Substitutions in a minibinder against ribosomal protein bS16

The target is small ribosomal subunit protein bS16 from Bacteroidota.

Target sequence: MAVKIRLQRKGRKKAPYYYVVVADSRSPRDGRFIEKIGFYNPLPKLAEVSIDTDRAIYWLNQGAKTTKTVRNILSKHGVLYKKHLLRGVSMNILTQEEADAKYAEFLKQKQEKYAEALRKLEAEGQKELQKRNEAEAKINESRMKKIQEKRRKALESGQSEAPQAEPKQE

Starting binder sequence: DPYEAFFENMFRNLTRRQLERVYRRARENLERVRNDKFGSYIYRIMIEIAERLIAEKIAEERQ

Folding the sequences together gives this model.
Amino acid sequence: MAVKIRLQRKGRKKAPYYYVVVADSRSPRDGRFIEKIGFYNPLPKLAEVSIDTDRAIYWLNQGAKTTKTVRNILSKHGVLYKKHLLRGVSMNILTQEEADAKYAEFLKQKQEKYAEALRKLEAEGQKELQKRNEAEAKINESRMKKIQEKRRKALESGQSEAPQAEPKQE
Amino acid sequence: DPYEAFFENMFRNLTRRQLERVYRRARENLERVRNDKFGSYIYRIMIEIAERLIAEKIAEERQ
């Protein structure tokens, strides 16, 4: 039985999200699957991902093939790295303790990258808001200047048209 | 629960402001997937962990 780990589309036409599923390669993309092993929502700027790492490794060891997108997800989220470390343990290149320490460091770095991405999104949002506030202020300033200029011109016309008992001035 | 462990790790060292952003986003997405058992489960986990961590941050700030 040929098995694939692939995305199954869910949600609405313009707001999709995906299950990460293990399925028979002959099954339709959005049909029956063997197991759900994750969730992927690409819609936000920072995609929301969650993967059952141990189940993903199990199926990879059973010979499951991945799509390009799934492979990228599994790589980014440490599934392929953990699989590599566990192979090193089985070959007596690493102890389990060494593998656990290396994986813990990867998780720490992944968390730091996630936090940095959140800070970047927050900074982009503040920058966008500041640009809008500055643009609105410039429009309001320009409008106020035009209003003040019209009032000044109206006052000048009234002064010029006012009755004069003395020589006019210009 | 592998999904709980996943989000515990990702949210653990976030600031209060970052956790509040994650919380709001998860609540918005929960509404979009509320008829989906698995999707709603994932976002409920995110919400619950974020709520707990925010409460912990608030308690720490008051000490």

Nothing here has been measured: every structure and every effect on binding is a computed prediction.

The first variant is N29K, in the binder's second helix, where N29 hydrogen-bonds to target E48. The predicted verdict is destabilizing for binding. The lysine lies against target L43 instead, apparently a poor exchange for the hydrogen bond. The starting design remains the incumbent, the best so far and the parent of the next variant.

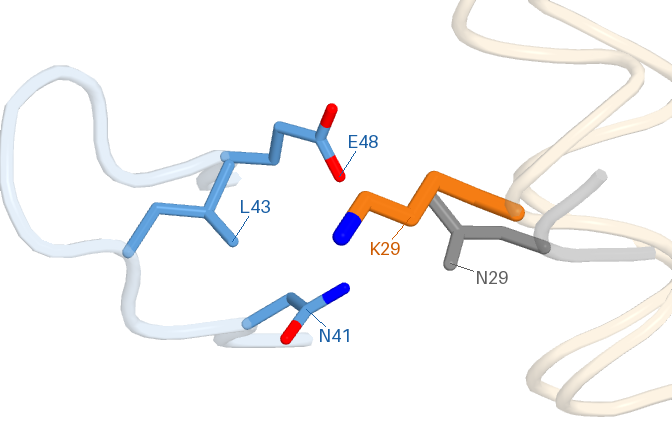
N29K with target N41, L43 and E48; the old side chain is gray, the new one orange and the target's residues blue. These views use one predicted model apiece and draw its polar contacts as dashes; the text counts only contacts that most of the models share.

L14Q/D36F alters both binder loops. L14 rests on target Y114, A115 and L118, while D36 hydrogen-bonds to target Y17 and Y19. The model suggests that affinity ends up far lower. No reliable bound arrangement emerges. Making a greasy contact polar and removing a hydrogen-bond acceptor could each be responsible.

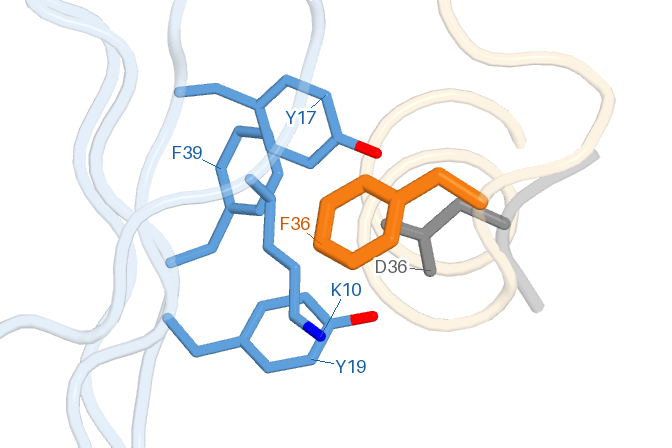
D36F, laid onto the incumbent's pose, with target K10, Y17, Y19 and F39.

F38E replaces a ring in the third helix that lies across target Y19, K36, G38 and F39. This variant is expected to associate much less readily than the incumbent. Its placement is uncertain, but a carboxylate probably pays heavily for shedding water against these strands.

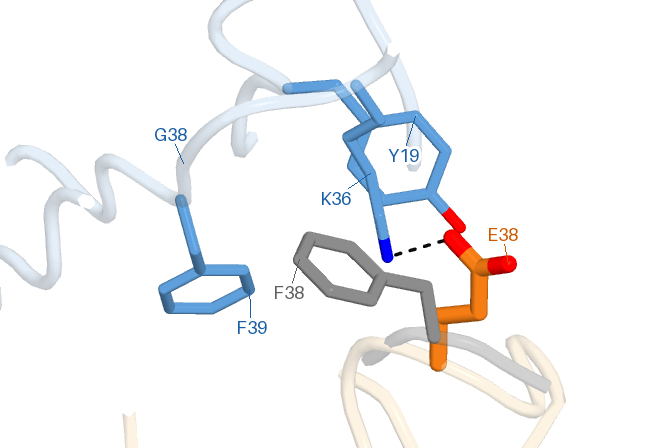
F38E with target Y19, K36, G38 and F39.

N9T/F38L changes the same ring along with first-helix N9, which only grazes target L107 and Q111. Versus the incumbent, it is predicted to be the weaker binder. T9 settles against target L107, but L38 keeps only Y19 of the ring's partners. Leucine may be too small to span the patch, though the paired substitution prevents firm attribution.

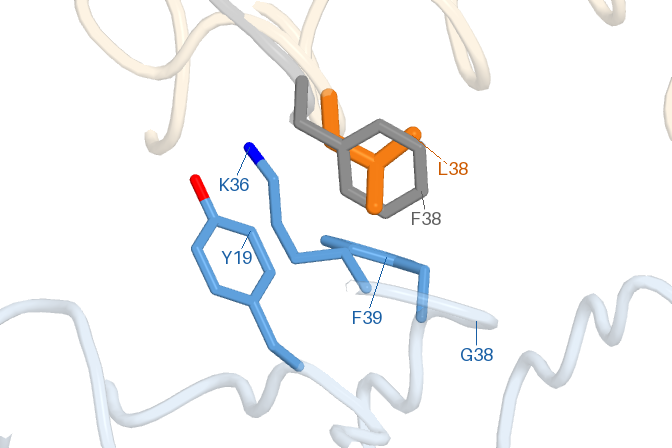
F38L with target Y19, K36, G38 and F39.

R17K/F38H again replaces the ring, together with second-helix R17, which forms a salt bridge with target E122. Introduced into the binder, the pair severely compromises computed affinity. The model finds no dependable pose. Lysine keeps the positive charge, so the smaller, more polar histidine is the likelier cause.

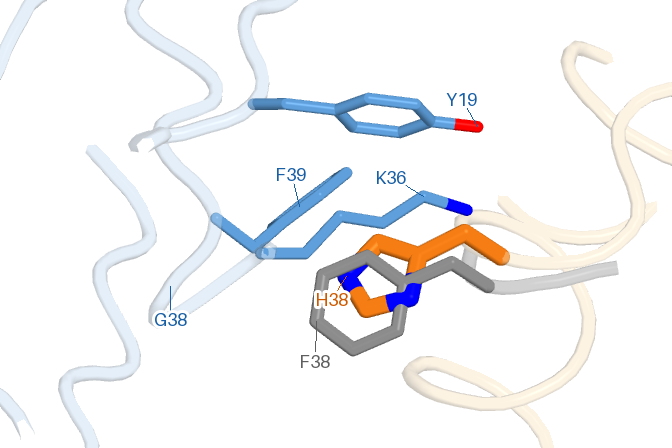
F38H with target Y19, K36, G38 and F39.

In F6Y/D36R, the original first-helix F6 touches target V49, S50 and H77, and D36 bonds to target Y17 and Y19. The predicted advantage goes to the incumbent. Y6 now touches target H77 and K110, while R36 loses the tyrosine bonds and comes near target K10. Repulsion between these positive charges may contribute, as may the ring's altered packing.

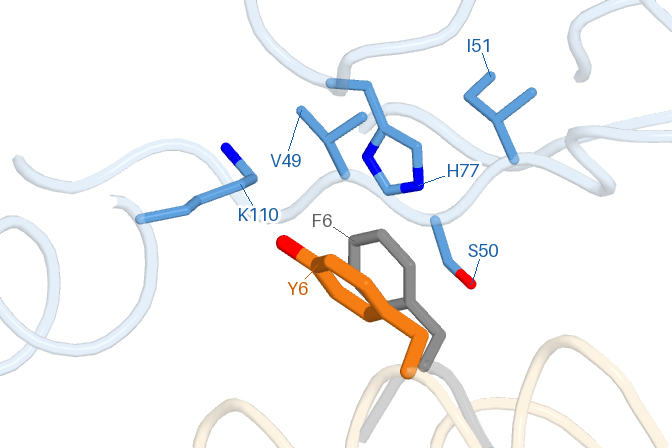
F6Y with target V49, S50, I51, H77 and K110.

V33A trims a second-helix valine that leans on target Y17. The substitution is computed to destabilize binding. Alanine hardly reaches the tyrosine, and binder Y3 and Y43 also lose some packing. The valine's methyl groups seem to help seat the binder.

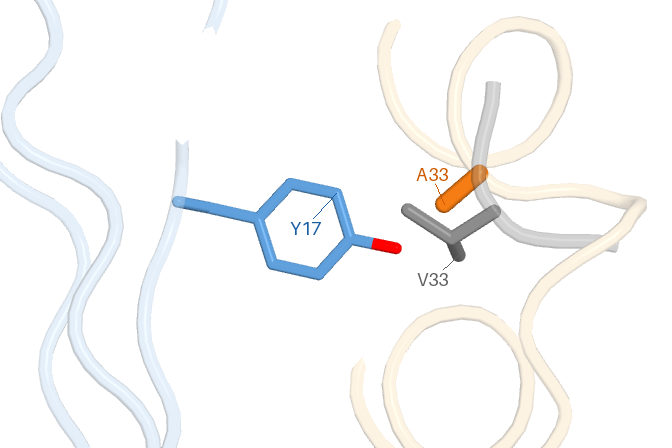
V33A with target Y17.

F38Y adds a hydroxyl to the ring covering target Y19, K36, G38 and F39. The model puts affinity far below the incumbent's. Yet tyrosine keeps all those partners and adds a hydrogen bond to the backbone of target G38. The contacts do not explain the result, a reminder that an extra hydrogen bond guarantees nothing.

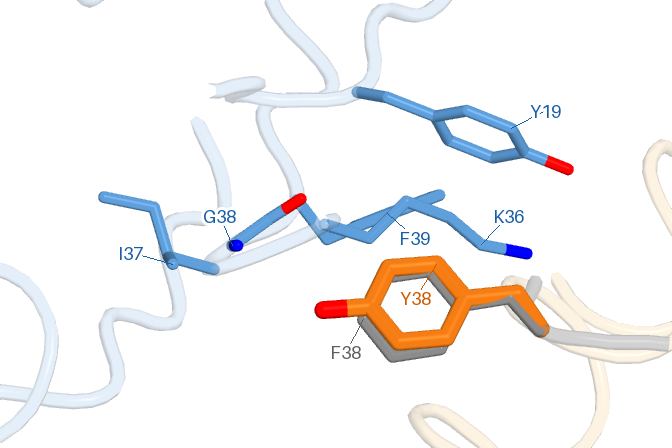
F38Y with target Y19, K36, I37, G38 and F39.

L14K/F38L changes the loop leucine on target Y114, A115 and L118, and the ring on the target's strands. Association is predicted to be much poorer. No trustworthy pose results. Since F38L did less harm alongside N9T, putting a charge on the target's nonpolar helix face probably adds to the damage.

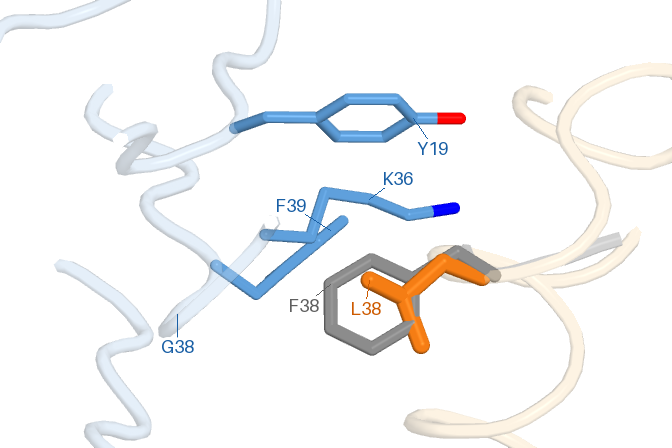
F38L, laid onto the incumbent's pose, with target Y19, K36, G38 and F39.

R17N/F38D replaces the arginine paired with target E122 and the same strand-covering ring. The variant is modelled as by far the weaker binder, and its contacts cannot be assigned. Asparagine cannot form a salt bridge, and aspartate presumably shares glutamate's difficulty at position 38.

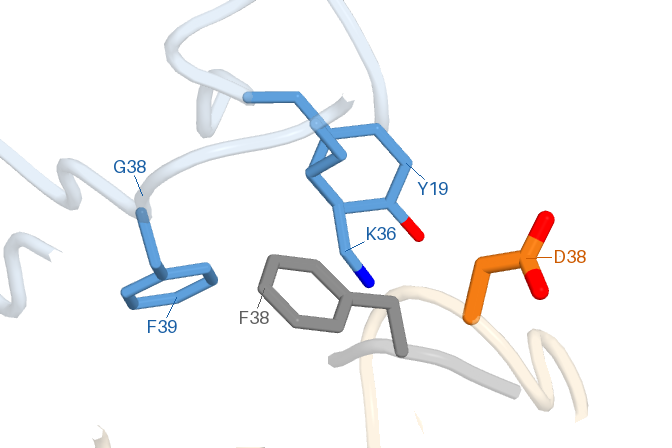
F38D with target Y19, K36, G38 and F39.

Y3D replaces a first-helix tyrosine that hydrogen-bonds to the backbone of target I37 and lies against target S50, I51 and D52. Predicted affinity is badly compromised. The binder has no convincing placement. Aspartate is probably too short to reproduce those contacts, and target D52 may repel it.

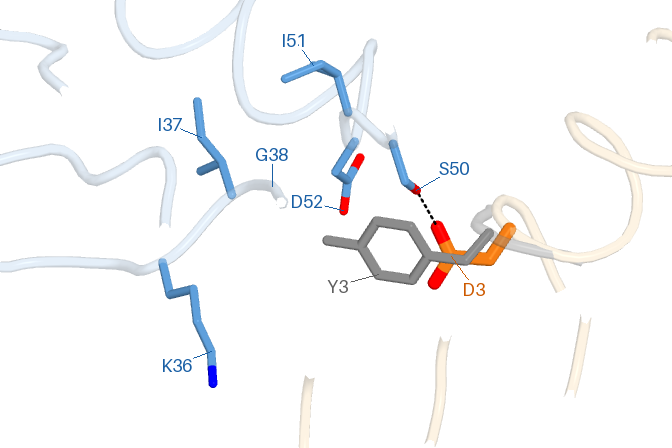
Y3D with target I37, S50, I51 and D52 among the residues drawn.

I42W enlarges a third-helix residue that touches target F39. In computed binding, the incumbent has a large advantage. The variant yields no credible complex, perhaps because the bulky indole cannot fit where isoleucine does.

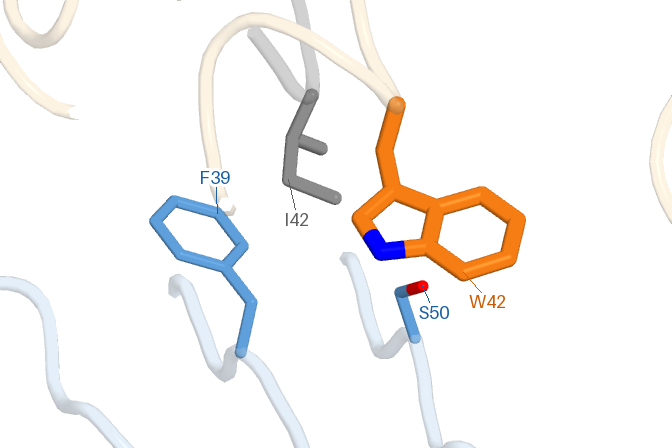
I42W with target F39 and S50.

Y43E changes the neighbouring binder residue, which rests on target F39 and E48 and hydrogen-bonds to target N41 and E48. The predicted effect on binding is strongly destabilizing. The pose is unresolved, but the likely costs are lost aromatic packing and a negative charge facing target E48.

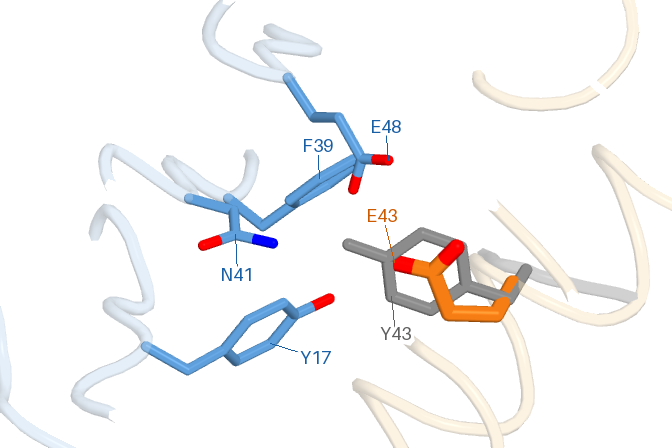
Y43E with target Y17, F39, N41 and E48.

F7H exchanges a first-helix ring that sits against target S50. The model suggests that it leaves affinity higher than before. Histidine keeps the contact and hydrogen-bonds to the serine, which binder I42 now touches too. A polar ring plausibly suits a hydroxyl neighbour better than phenylalanine does. F7H is carried forward in the new incumbent.

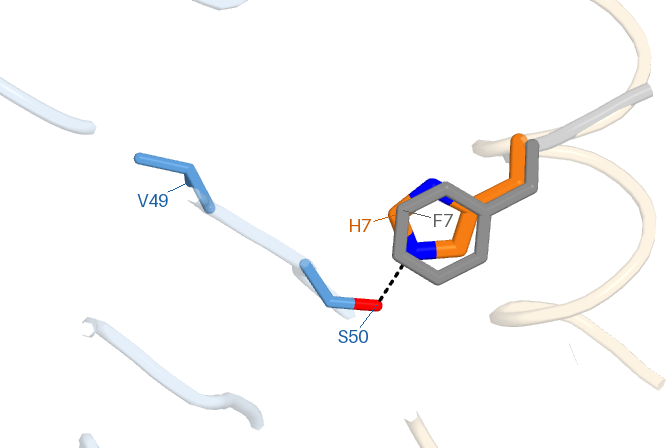
F7H with target V49 and S50.

M10L/N29Q alters first-helix M10, which in the incumbent touches target K110 and Y114, and N29, bonded to target E48. The variant is expected to associate more readily. L10 retains target Y114, while Q29 hydrogen-bonds to target N41 and lies against L43. Glutamine may combine lysine's reach with a better-placed polar group, but neither substitution is tested alone. Both join the incumbent.

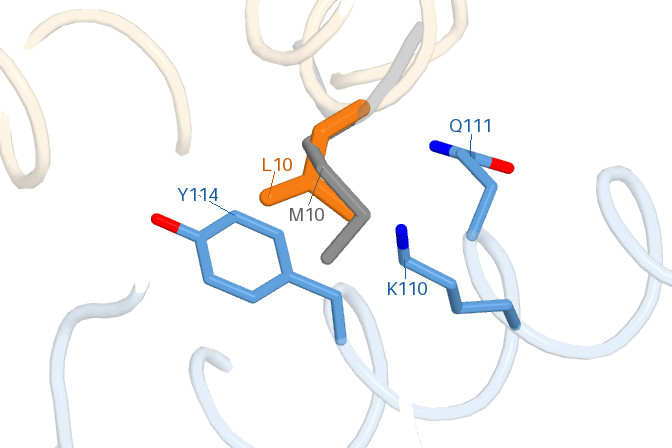
M10L with target K110, Q111 and Y114.

Y43W puts a larger ring in place of the tyrosine engaging target F39, N41 and E48. Versus the incumbent, it is predicted to bind far more weakly. The model cannot place it with confidence. Aromatic character alone seems insufficient here, and tyrosine's size and hydroxyl may both matter.

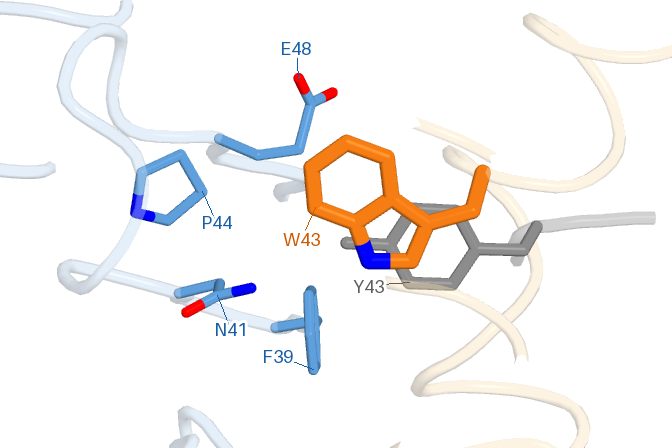
Y43W with target F39, N41, P44 and E48.

N13P/R21L changes loop residue N13, which just brushes target Q111, and second-helix R21, which lies along target L118, L121 and E122. Together they improve computed affinity. P13 rests against target Q111, and L21 touches only target L118. Proline may stiffen the loop, and leucine may better match its nonpolar neighbour, though their contributions cannot be separated. Both are carried forward.

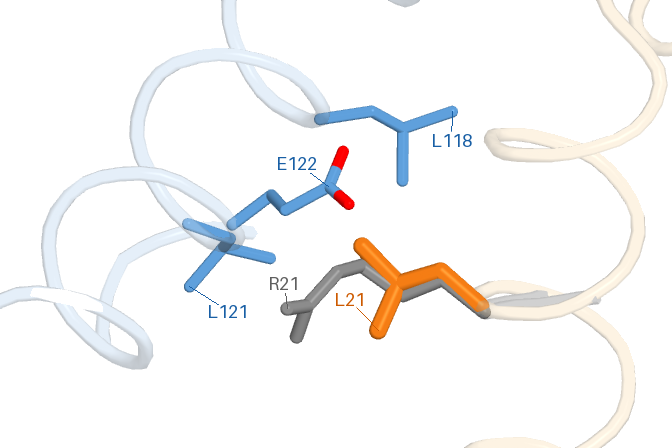
R21L with target L118, L121 and E122.

R17K, now on its own, changes the residue salt-bridged to target E122. Predicted binding is roughly a tie. Lysine preserves both the packing and the bridge, suggesting that either positive residue serves and that F38H drove the earlier R17K/F38H loss. The incumbent keeps R17.

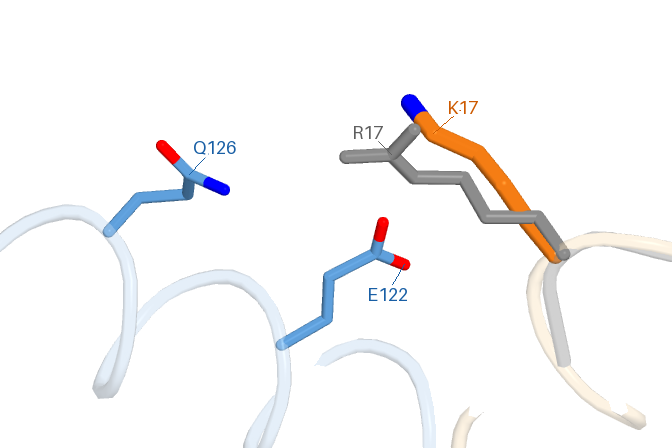
R17K with target E122 and Q126.

P2F replaces the proline at the start of the first helix, which touches target D52. It is computed to destabilize binding greatly. F2 contacts target I51 and D52, while binder Y3 loses its packing against target I37, I51 and D52. The new ring probably displaces a more valuable neighbour.

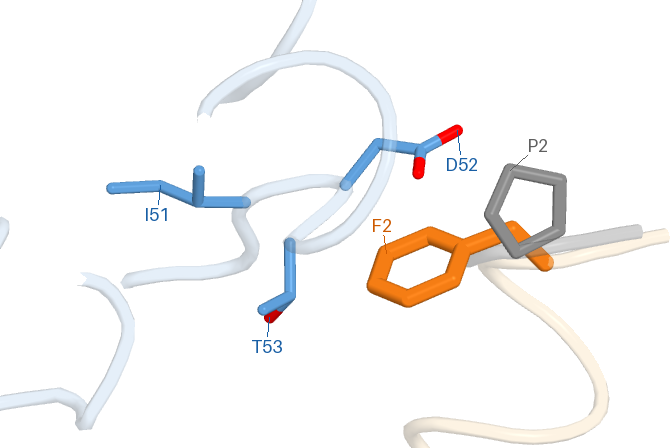
P2F with target I51, D52 and T53.

The best design overall is therefore F7H/M10L/N13P/R21L/N29Q. It is predicted to bind far better than the starting design, and its interface is modelled with confidence.

Final binder sequence: DPYEAFHENLFRPLTRRQLELVYRRAREQLERVRNDKFGSYIYRIMIEIAERLIAEKIAEERQ

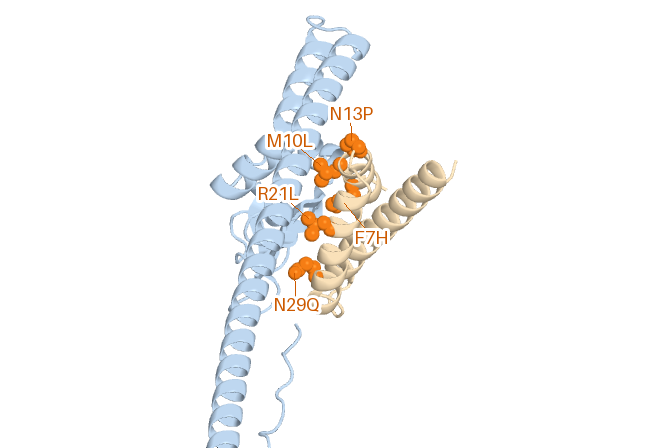
The whole final complex, with the target pale blue, the binder pale orange and the side chains that differ from the start as orange spheres.

The predictions favor a binder that covers two surfaces, the target's strands and its helix around Y114 and L118. On the strands, binder Y3, F38 and Y43 appear to carry the interface: phenylalanine over target Y19 and F39, and tyrosines that both pack and hydrogen-bond at positions 3 and 43. Support comes from a compact P2, the F6 ring, branched V33 and I42, and D36 facing target Y17 and Y19. Histidine is preferred to phenylalanine at position 7, beside target S50, and the best design reaches target N41 with the neutral amide of Q29.

Along the target helix, the predictions favor nonpolar binder residues, with L10, F11, L14, L21 and V22 around target Y114 and L118, and P13 in the loop. This evidence comes from paired substitutions and modelled contacts, so it is less specific. Position 17 can be arginine or lysine opposite target E122.

They disfavor acids in place of binder Y3, F38 or Y43, bulky rings at positions 2 and 42, lysine at 29 and alanine at 33. Polar residues at 14 and a positive charge at 36 are also suspect. Even swapping one aromatic for another, as in F38Y or Y43W, is predicted to be very costly.